Interviewer: How does a binder grip exposed strands where greasy side chains lie among charged ones? That is the problem on Coenzyme PQQ synthesis D from Caldicellulosiruptor.

The target is: MFKKNEFINVRQETEEEYIFFNTKTGETFLLNDIGYIIFECALKSMSMSDLVKNVCQKTNDDIEVANKTIENFIKILLEKNILIQGDTKE

The starting 90-residue minibinder is: MKKYKSLSEEDVMQALRNMKNFKEKKENLKRGIKIFKKKAKMFLEKAKKEKSPKLKKRYLRLSRISLNLAKLFKKMYKIVLKEEKENGGN

A model of the two together, with the target as the first chain:
């Protein structure tokens, strides 16, 4: 569903802090462990519904409460060129 | 063995390799320095308002990480200036 932008390098600064560095633009993003979970699930999930479910399972959050927030965070990751829309060919 | 790997000079050098001229390199590094200093101030202000000792420590750590990134970019900026001078920036 989604792919990592090839220019994004991910560095884990601590157990809870991740640095996402764009080697094309020099942009840097500081994500917490929840943001990293969302990013990681985005790379593995086949649909937005599965993505939200997988994130909530790992974070122990209620799907109905977290769904919109997760979707909005994915939009931010796309806007920042951390994620790229993947092919969904059949 | 340690799993954590902070952003390094090597990561920044990779970004600089993707830029073709000294003007572009300088502009990117100056922009990054400004952004990281701004983030460090933002996290420090959040730490001052935070009542939870755990979250306060986390914000202080994020501020320190942001300052270290600014220092890294300043170091790389000085290197680029030196290289420009040596390669006929007159």
């Amino acid at each position: 569903m989604f792919k990592k932008n090839e220019f994004i390098n991910v560095r884990q600064e601590t157990e809870e802090e991740y640095i996402f560095f764009n080697t094309k633009t020099g942009e840097t993003f500081l994500l917490n462990d929840i943001g990293y979970i969302i990013f990681e699930c985005a790379l593995k999930s086949m649909s937005m519904s599965d993505l939200v479910k997988n994130v909530c399972q790992k974070t122990n959050d209620d799907i109905e409460v977290a769904n919109k927030t997760i979707e909005n965070f994915i939009k931010i990751l796309l806007e920042k060129n951390i994620l790229i829309q993947g092919d969904t060919k059949e | 063995m340690k799993k954590y790997k902070s952003l390094s000079e090597e990561d920044v050098m990779q970004a600089l390799r993707n830029m073709k001229n000294f003007k572009e390199k300088k502009e990117n590094l100056k922009r990054g320095i400004k952004i990281f200093k701004k983030k460090a101030k933002m996290f420090l202000e959040k730490a001052k308002k935070e009542k939870s000792p755990k979250l306060k420590k986390r914000y202080l750590r994020l501020s320190r990480i942001s300052l270290n990134l600014a220092k890294l970019f300043k170091k790389m900026y000085k290197i680029v200036l030196k290289e420009e001078k040596e390669n006929g920036g007159n």

Designer: It must cover target I19 and F21 while accommodating the neighboring R11, E13 and E17. It brings an opening loop and three helices. Every structure and binding effect here comes from computation, not measurement.

Interviewer: Each trial mutates the incumbent, the best binder so far. Loop residue L7 rests on target I19 and F21. Is predicted binding lower or higher after L7F?

Designer: Much lower. No reliable pose emerges, so contacts cannot explain why this larger hydrophobic residue fares badly here.

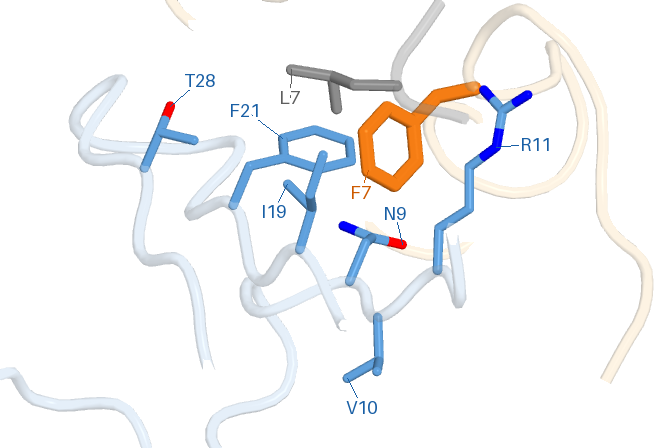
L7F near target I19 and F21, with the old side chain gray, the new one orange and target residues blue. In every panel, a dashed line is a polar contact in that particular model; only those that persist from model to model count as bonds in the text.

Interviewer: I only have budget for improvements. Does L7F with N28T qualify? Binder N28, in helix 2, hydrogen-bonds to target T25's backbone.

Designer: It doesn't; predicted binding falls sharply, with placement again uncertain. Threonine doesn't rescue the phenylalanine in this setting.

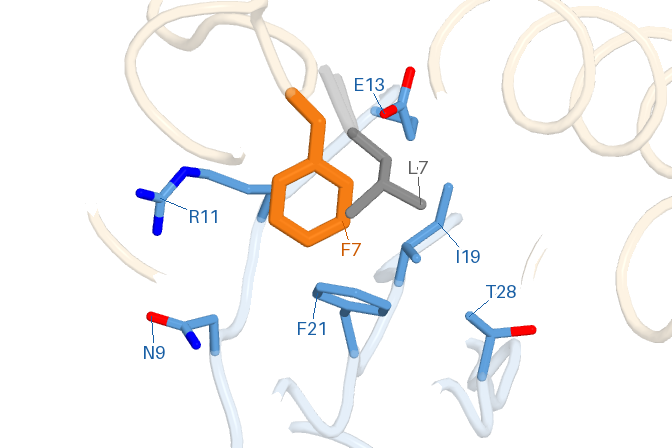
L7F beside target R11, I19 and F21.

Interviewer: Loop residue S6 hydrogen-bonds to target E13, while V80 in helix 3 makes no lasting contact. Does S6P with V80A damage the interface?

Designer: Yes, binding likely suffers badly, and docking becomes unreliable. Proline removes the hydroxyl and restricts the backbone, though V80A could contribute.

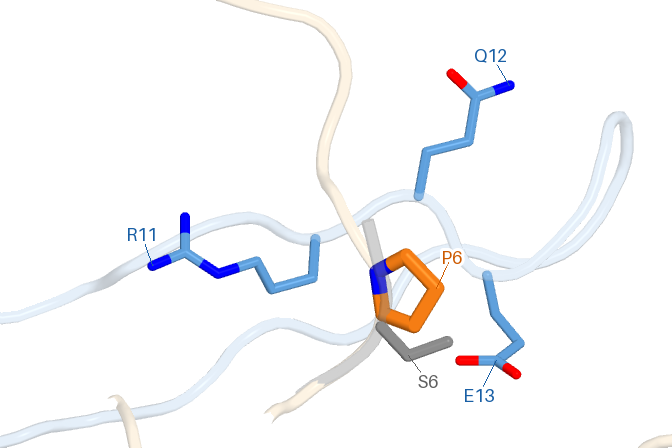
S6P overlaid on the earlier pose, near target Q12 and E13.

Interviewer: In helix 1, D11 forms a salt bridge with target R11 and touches F21, which binder V12 grazes. Explain what D11W with V12L does.

Designer: It severely impairs predicted binding, leaving no trustworthy pose. Losing the charge pair is a plausible cause, but both mutations also add bulk.

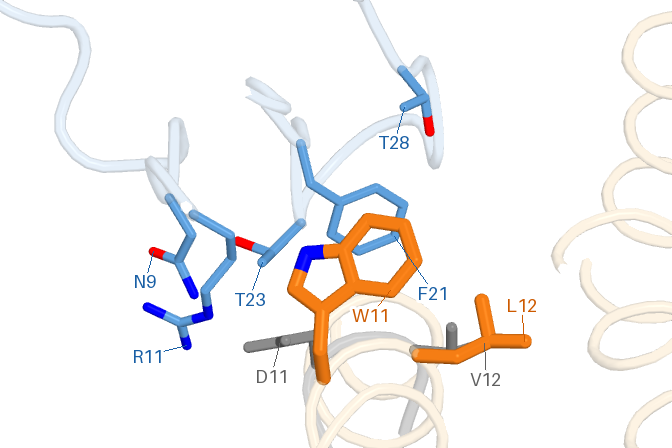
D11W and V12L overlaid on the earlier pose, near target R11 and F21.

Interviewer: Loop residue K5 lies against target R11 and pairs backbones with target Q12. Is binding lower or higher after K5I with D11N, at the salt bridge?

Designer: Far lower in the model, with no settled placement. Asparagine keeps aspartate's size but not its charge; isoleucine's share is unknown.

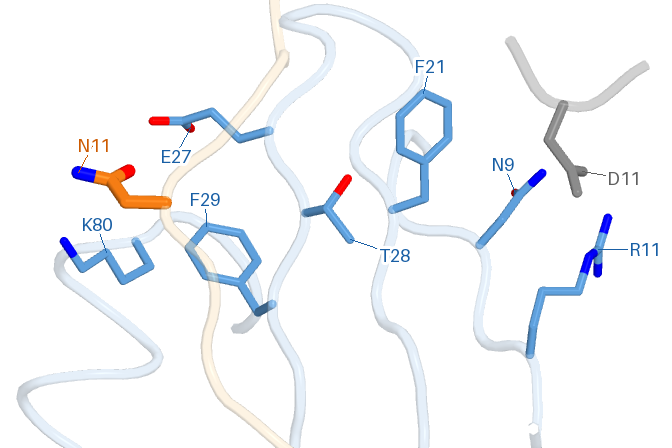
D11N overlaid on the earlier pose, near target N9, R11 and F21.

Interviewer: Does D11Q alone, replacing target R11's partner, earn my budget?

Designer: No; computed binding drops steeply and the pose is uncertain. This isolates the position, suggesting that aspartate's charge, short reach or both matter.

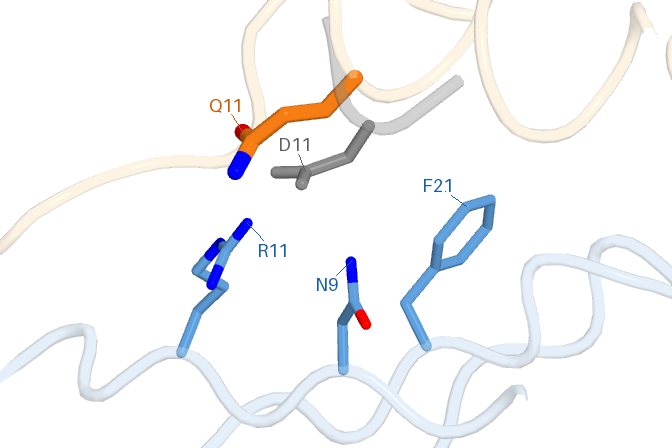
D11Q overlaid on the earlier pose, near target N9, R11 and F21.

Interviewer: F73 in helix 3 touches target F21, as binder D11 does. Is D11N with F73V damaging?

Designer: Yes, predicted binding suffers greatly, without a dependable pose. The pair removes a charge and an aromatic ring, and either loss could be responsible.

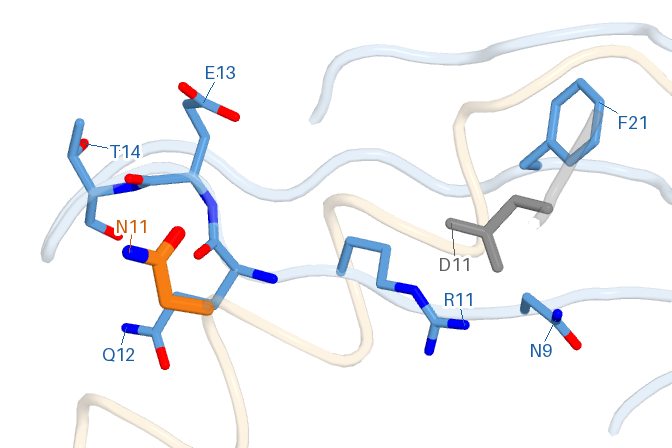
D11N overlaid on the earlier pose, near target R11 and F21.

Interviewer: Binder N28 bonds to target T25's backbone, and L69 in helix 3 brushes target T28 and L30. What does N28L with L69T do?

Designer: It enhances predicted binding and becomes the incumbent. Binder L28 settles against target G26, and binder T69 has no steady contact. Binder R31 now bonds to target T25's backbone and binder I35 meets target T28, though binder R61 loses its salt bridges. Helix 2 may sit better, but neither mutation can claim sole credit.

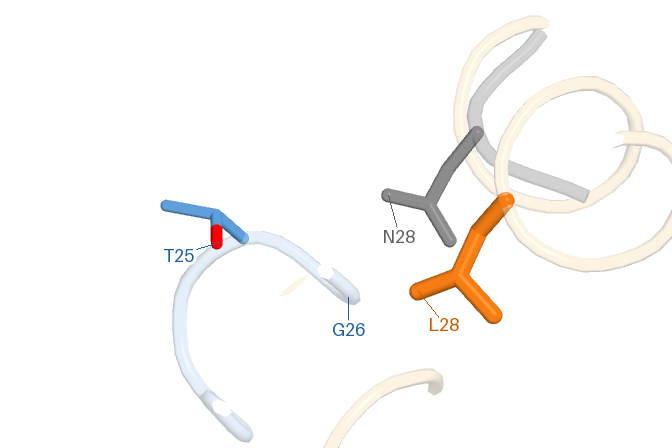
N28L beside target T25 and G26.

Interviewer: Binder L7 covers target I19 and F21, and I65 in helix 3 skims target E13. Lower or higher after L7F with I65M?

Designer: Predicted binding is much lower, with no credible placement. L7F has already fared poorly alone, so methionine need not be the cause.

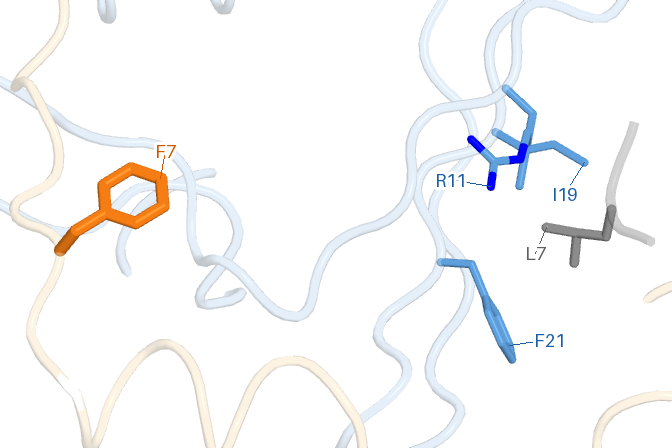
L7F overlaid on the earlier pose, near target R11, I19 and F21.

Interviewer: Binder S6 bonds to target E13, and A15 in helix 1 nestles against target F21 and T23. Does S6K with A15V qualify?

Designer: It doesn't; modelled binding plunges and docking is unresolved. Valine may crowd a snug spot, or lysine may replace serine's hydrogen bond poorly.

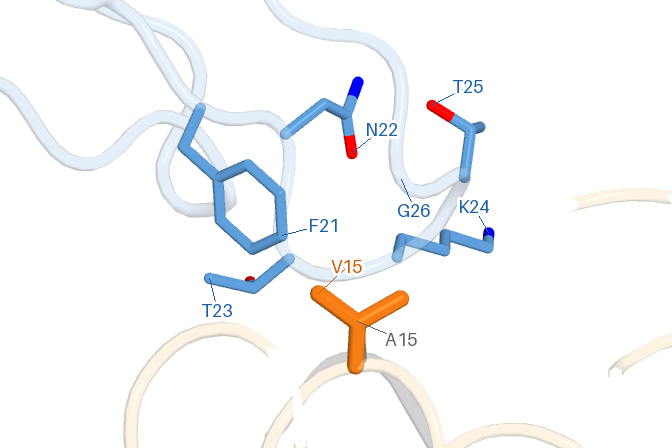
A15V near target F21 and T23.

Interviewer: R31 in helix 2 bonds to target T25's backbone. Does R31S hurt when joined by L7F, over target I19 and F21?

Designer: Yes, the pair likely hurts greatly, and no firm pose appears. Serine lacks arginine's reach, but L7F clouds the interpretation.

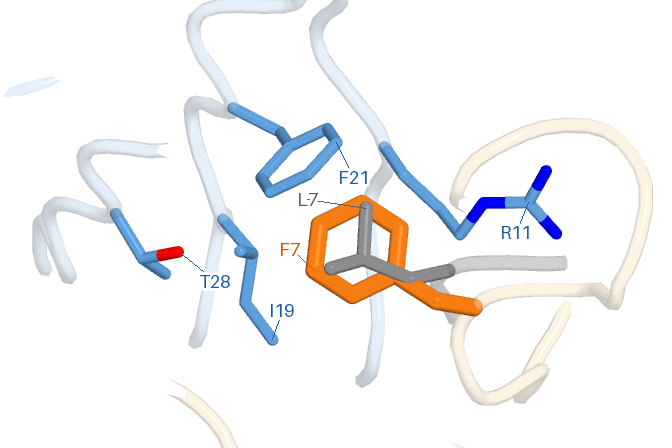
L7F near target I19, F21 and T28.

Interviewer: Binder L28 touches target G26, while R61 in helix 3 only grazes target E13 and T14. Explain L28Q with R61K.

Designer: Predicted binding is essentially unchanged, so the incumbent stays. Binder Q28 touches target G26 and E27, binder K61 has no steady partner, and hydrogen bonds to target N9 and T25 disappear. Position 28 apparently accepts a polar residue.

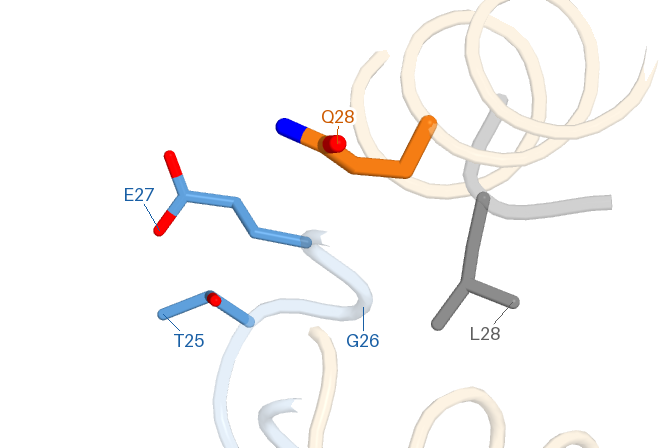
L28Q beside target G26 and E27.

Interviewer: Q14 in helix 1 bonds to target N9 and touches T23; binder R31 bonds to target T25's backbone. Lower or higher after Q14L with R31T?

Designer: Far lower, by prediction. Leucine keeps the target T23 contact but cannot bond to N9, and threonine loses hold of T25. Both bonds also vanished harmlessly in the previous trial, so their loss is an incomplete explanation. Packing against target E17 and L30 slips too.

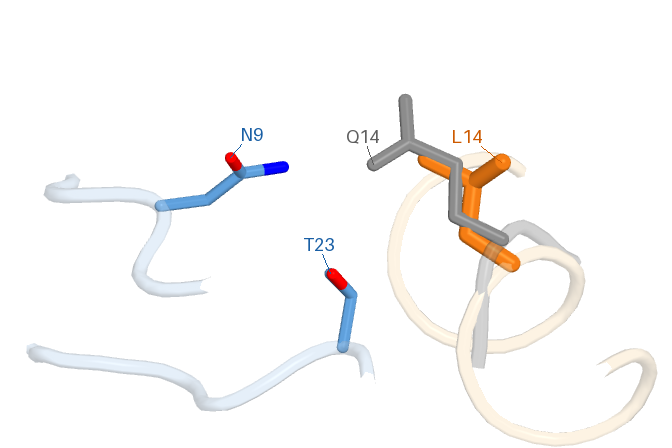
Q14L beside target N9 and T23.

Interviewer: Binder I65 skims target E13, and binder F73 meets target F21. Is I65Y with F73L worth funding?

Designer: No; expected binding falls a long way, with no convincing pose. Tyrosine may be too bulky, or leucine may cover target F21 less well.

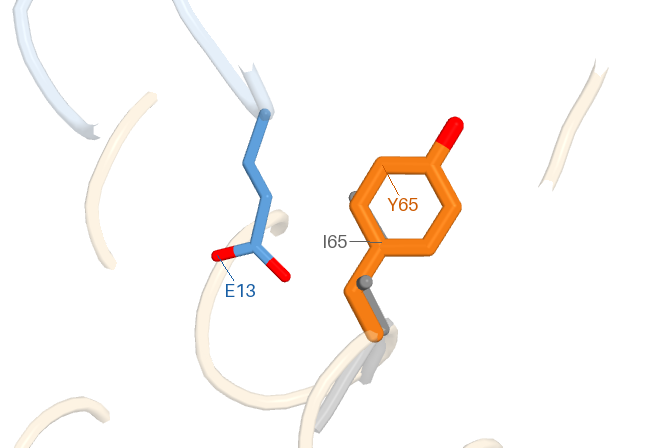
I65Y overlaid on the earlier pose, near target E13.

Interviewer: G32 in helix 2 has no steady target contact. Does G32E damage the interface?

Designer: No, it likely benefits binding, and it joins the incumbent. Glutamate lies against target G26 and hydrogen-bonds to both the backbone and side chain of target T28. The pose shifts, adding a backbone bond from binder L7 to target E13 and a salt bridge from binder R58 to target E17, while binder S6 loses its bond to E13. The carboxylate probably anchors this strand, and replacing glycine may also steady the helix.

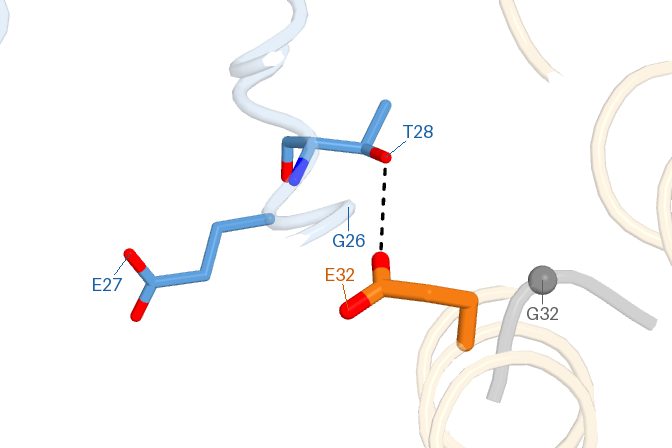
G32E beside target G26, E27 and T28.

Interviewer: Binder D11 now bonds to target N9 besides engaging R11 and F21. Binder Q14 meets target N9 and T23. What does D11E with Q14K do?

Designer: It strongly impairs predicted binding. The binder sits differently, and neither new residue holds a contact. Negative charge alone may not suffice at position 11, though lysine could be the cause.

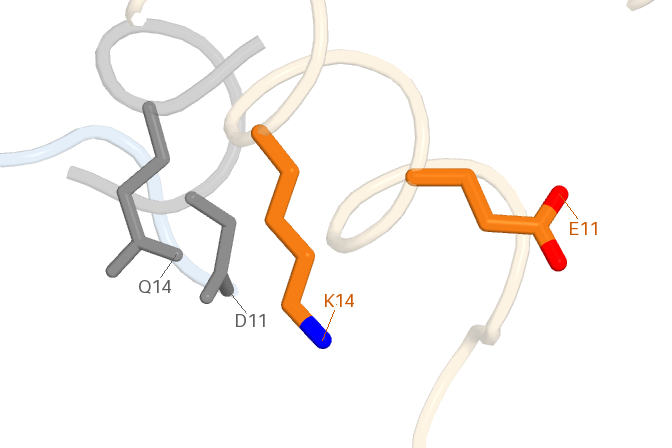
D11E and Q14K, with the old binder overlaid on the new pose and no target residue close enough to draw.

Interviewer: Binder L7 touches target I19 and F21 and bonds through its backbone to E13. Binder L28 touches target T25 and G26. Lower or higher after L7F with L28T?

Designer: Higher in the prediction, making this the incumbent. Phenylalanine keeps leucine's contacts and adds target R11, while threonine retains target G26. Binder K2 and K3 gain hydrogen bonds to target Q12. The same two residues fared badly before L69T and G32E were present, so perhaps the shifted pose suits the ring. Their separate contributions are unknown.

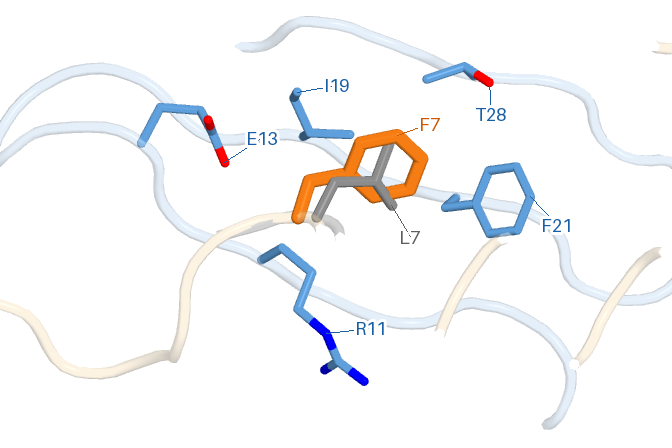
L7F among target R11, E13, I19 and F21.

Interviewer: Loop residue K2 bonds to target Q12's backbone, and L62 in helix 3 leans on target E17. Does K2E with L62E qualify?

Designer: It doesn't; predicted binding drops heavily and placement becomes doubtful. Glutamate beside target E17 probably brings repulsion, although reversing the charge at position 2 may also hurt.

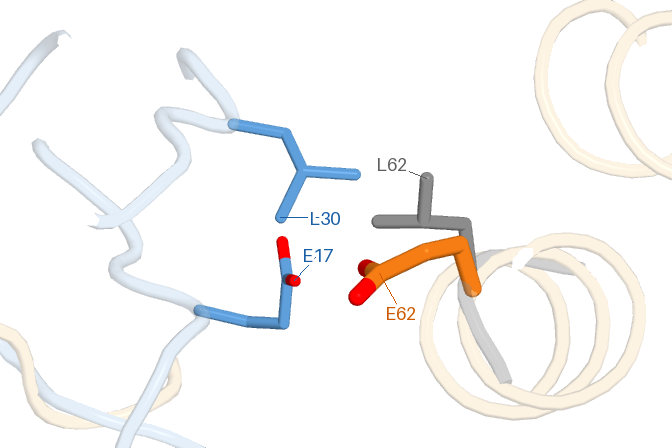
L62E overlaid on the earlier pose, near target E17 and L30.

Interviewer: F36 in helix 2 rests on target T28. Does F36M do damage?

Designer: No, binding likely holds, and the incumbent stays. Methionine keeps that contact, suggesting a ring is unnecessary there.

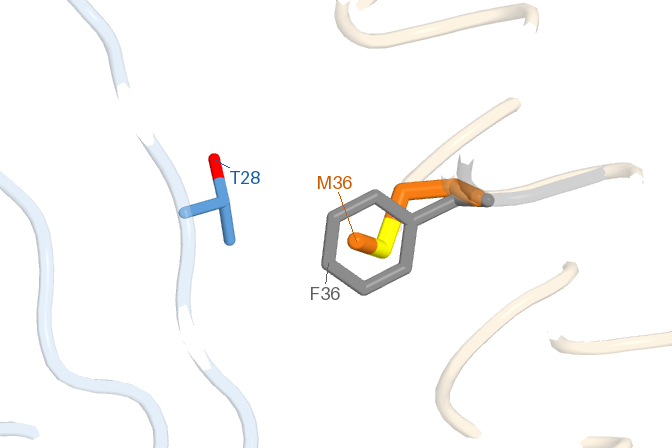
F36M beside target T28.

Interviewer: Which design comes out best?

Designer: The one carrying L7F, N28T, G32E and L69T. Its predicted binding is far better than the start's, and its interface is confidently modelled.

Its sequence is: MKKYKSFSEEDVMQALRNMKNFKEKKETLKREIKIFKKKAKMFLEKAKKEKSPKLKKRYLRLSRISLNTAKLFKKMYKIVLKEEKENGGN

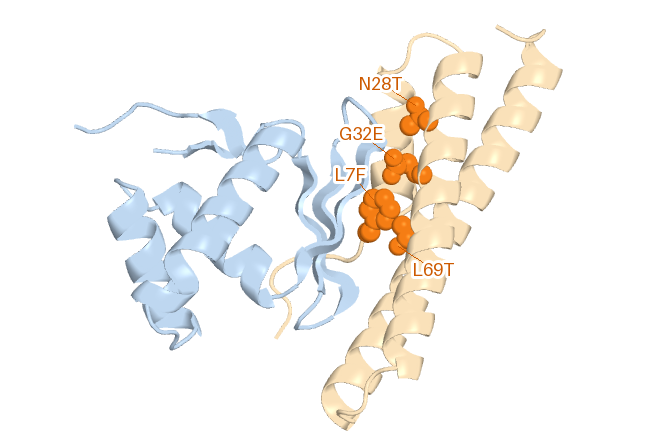
The final complex, with the target pale blue, the binder pale orange and side chains that differ from the start as orange spheres.

Interviewer: So what does this target want from a binder?

Designer: The predictions favor hydrophobic cover for target I19 and F21, supplied by binder F7, A15 and F73, with polar anchors around it. Binder D11 pairs with target R11 and N9, and every variant replacing it fares badly. Binder E32, the only gain isolated to one mutation, hydrogen-bonds to target T28. The opening loop makes backbone bonds along target Q12 to E15, binder Q14, N18 and R31 bond to target N9, T23 and T25, and binder R58 and R61 complement target E16 and E17.

Binder position 28 tolerates leucine, glutamine or threonine, depending on its surroundings, and position 36 accepts either phenylalanine or methionine. Paired mutations suggest, less firmly, avoiding acid at 62, extra bulk at 15, a smaller residue at 73, and replacing S6 or Q14. Above all, the predictions favor keeping the aspartate at 11 and the glutamate at 32, and using phenylalanine at 7 only alongside the other mutations carried forward.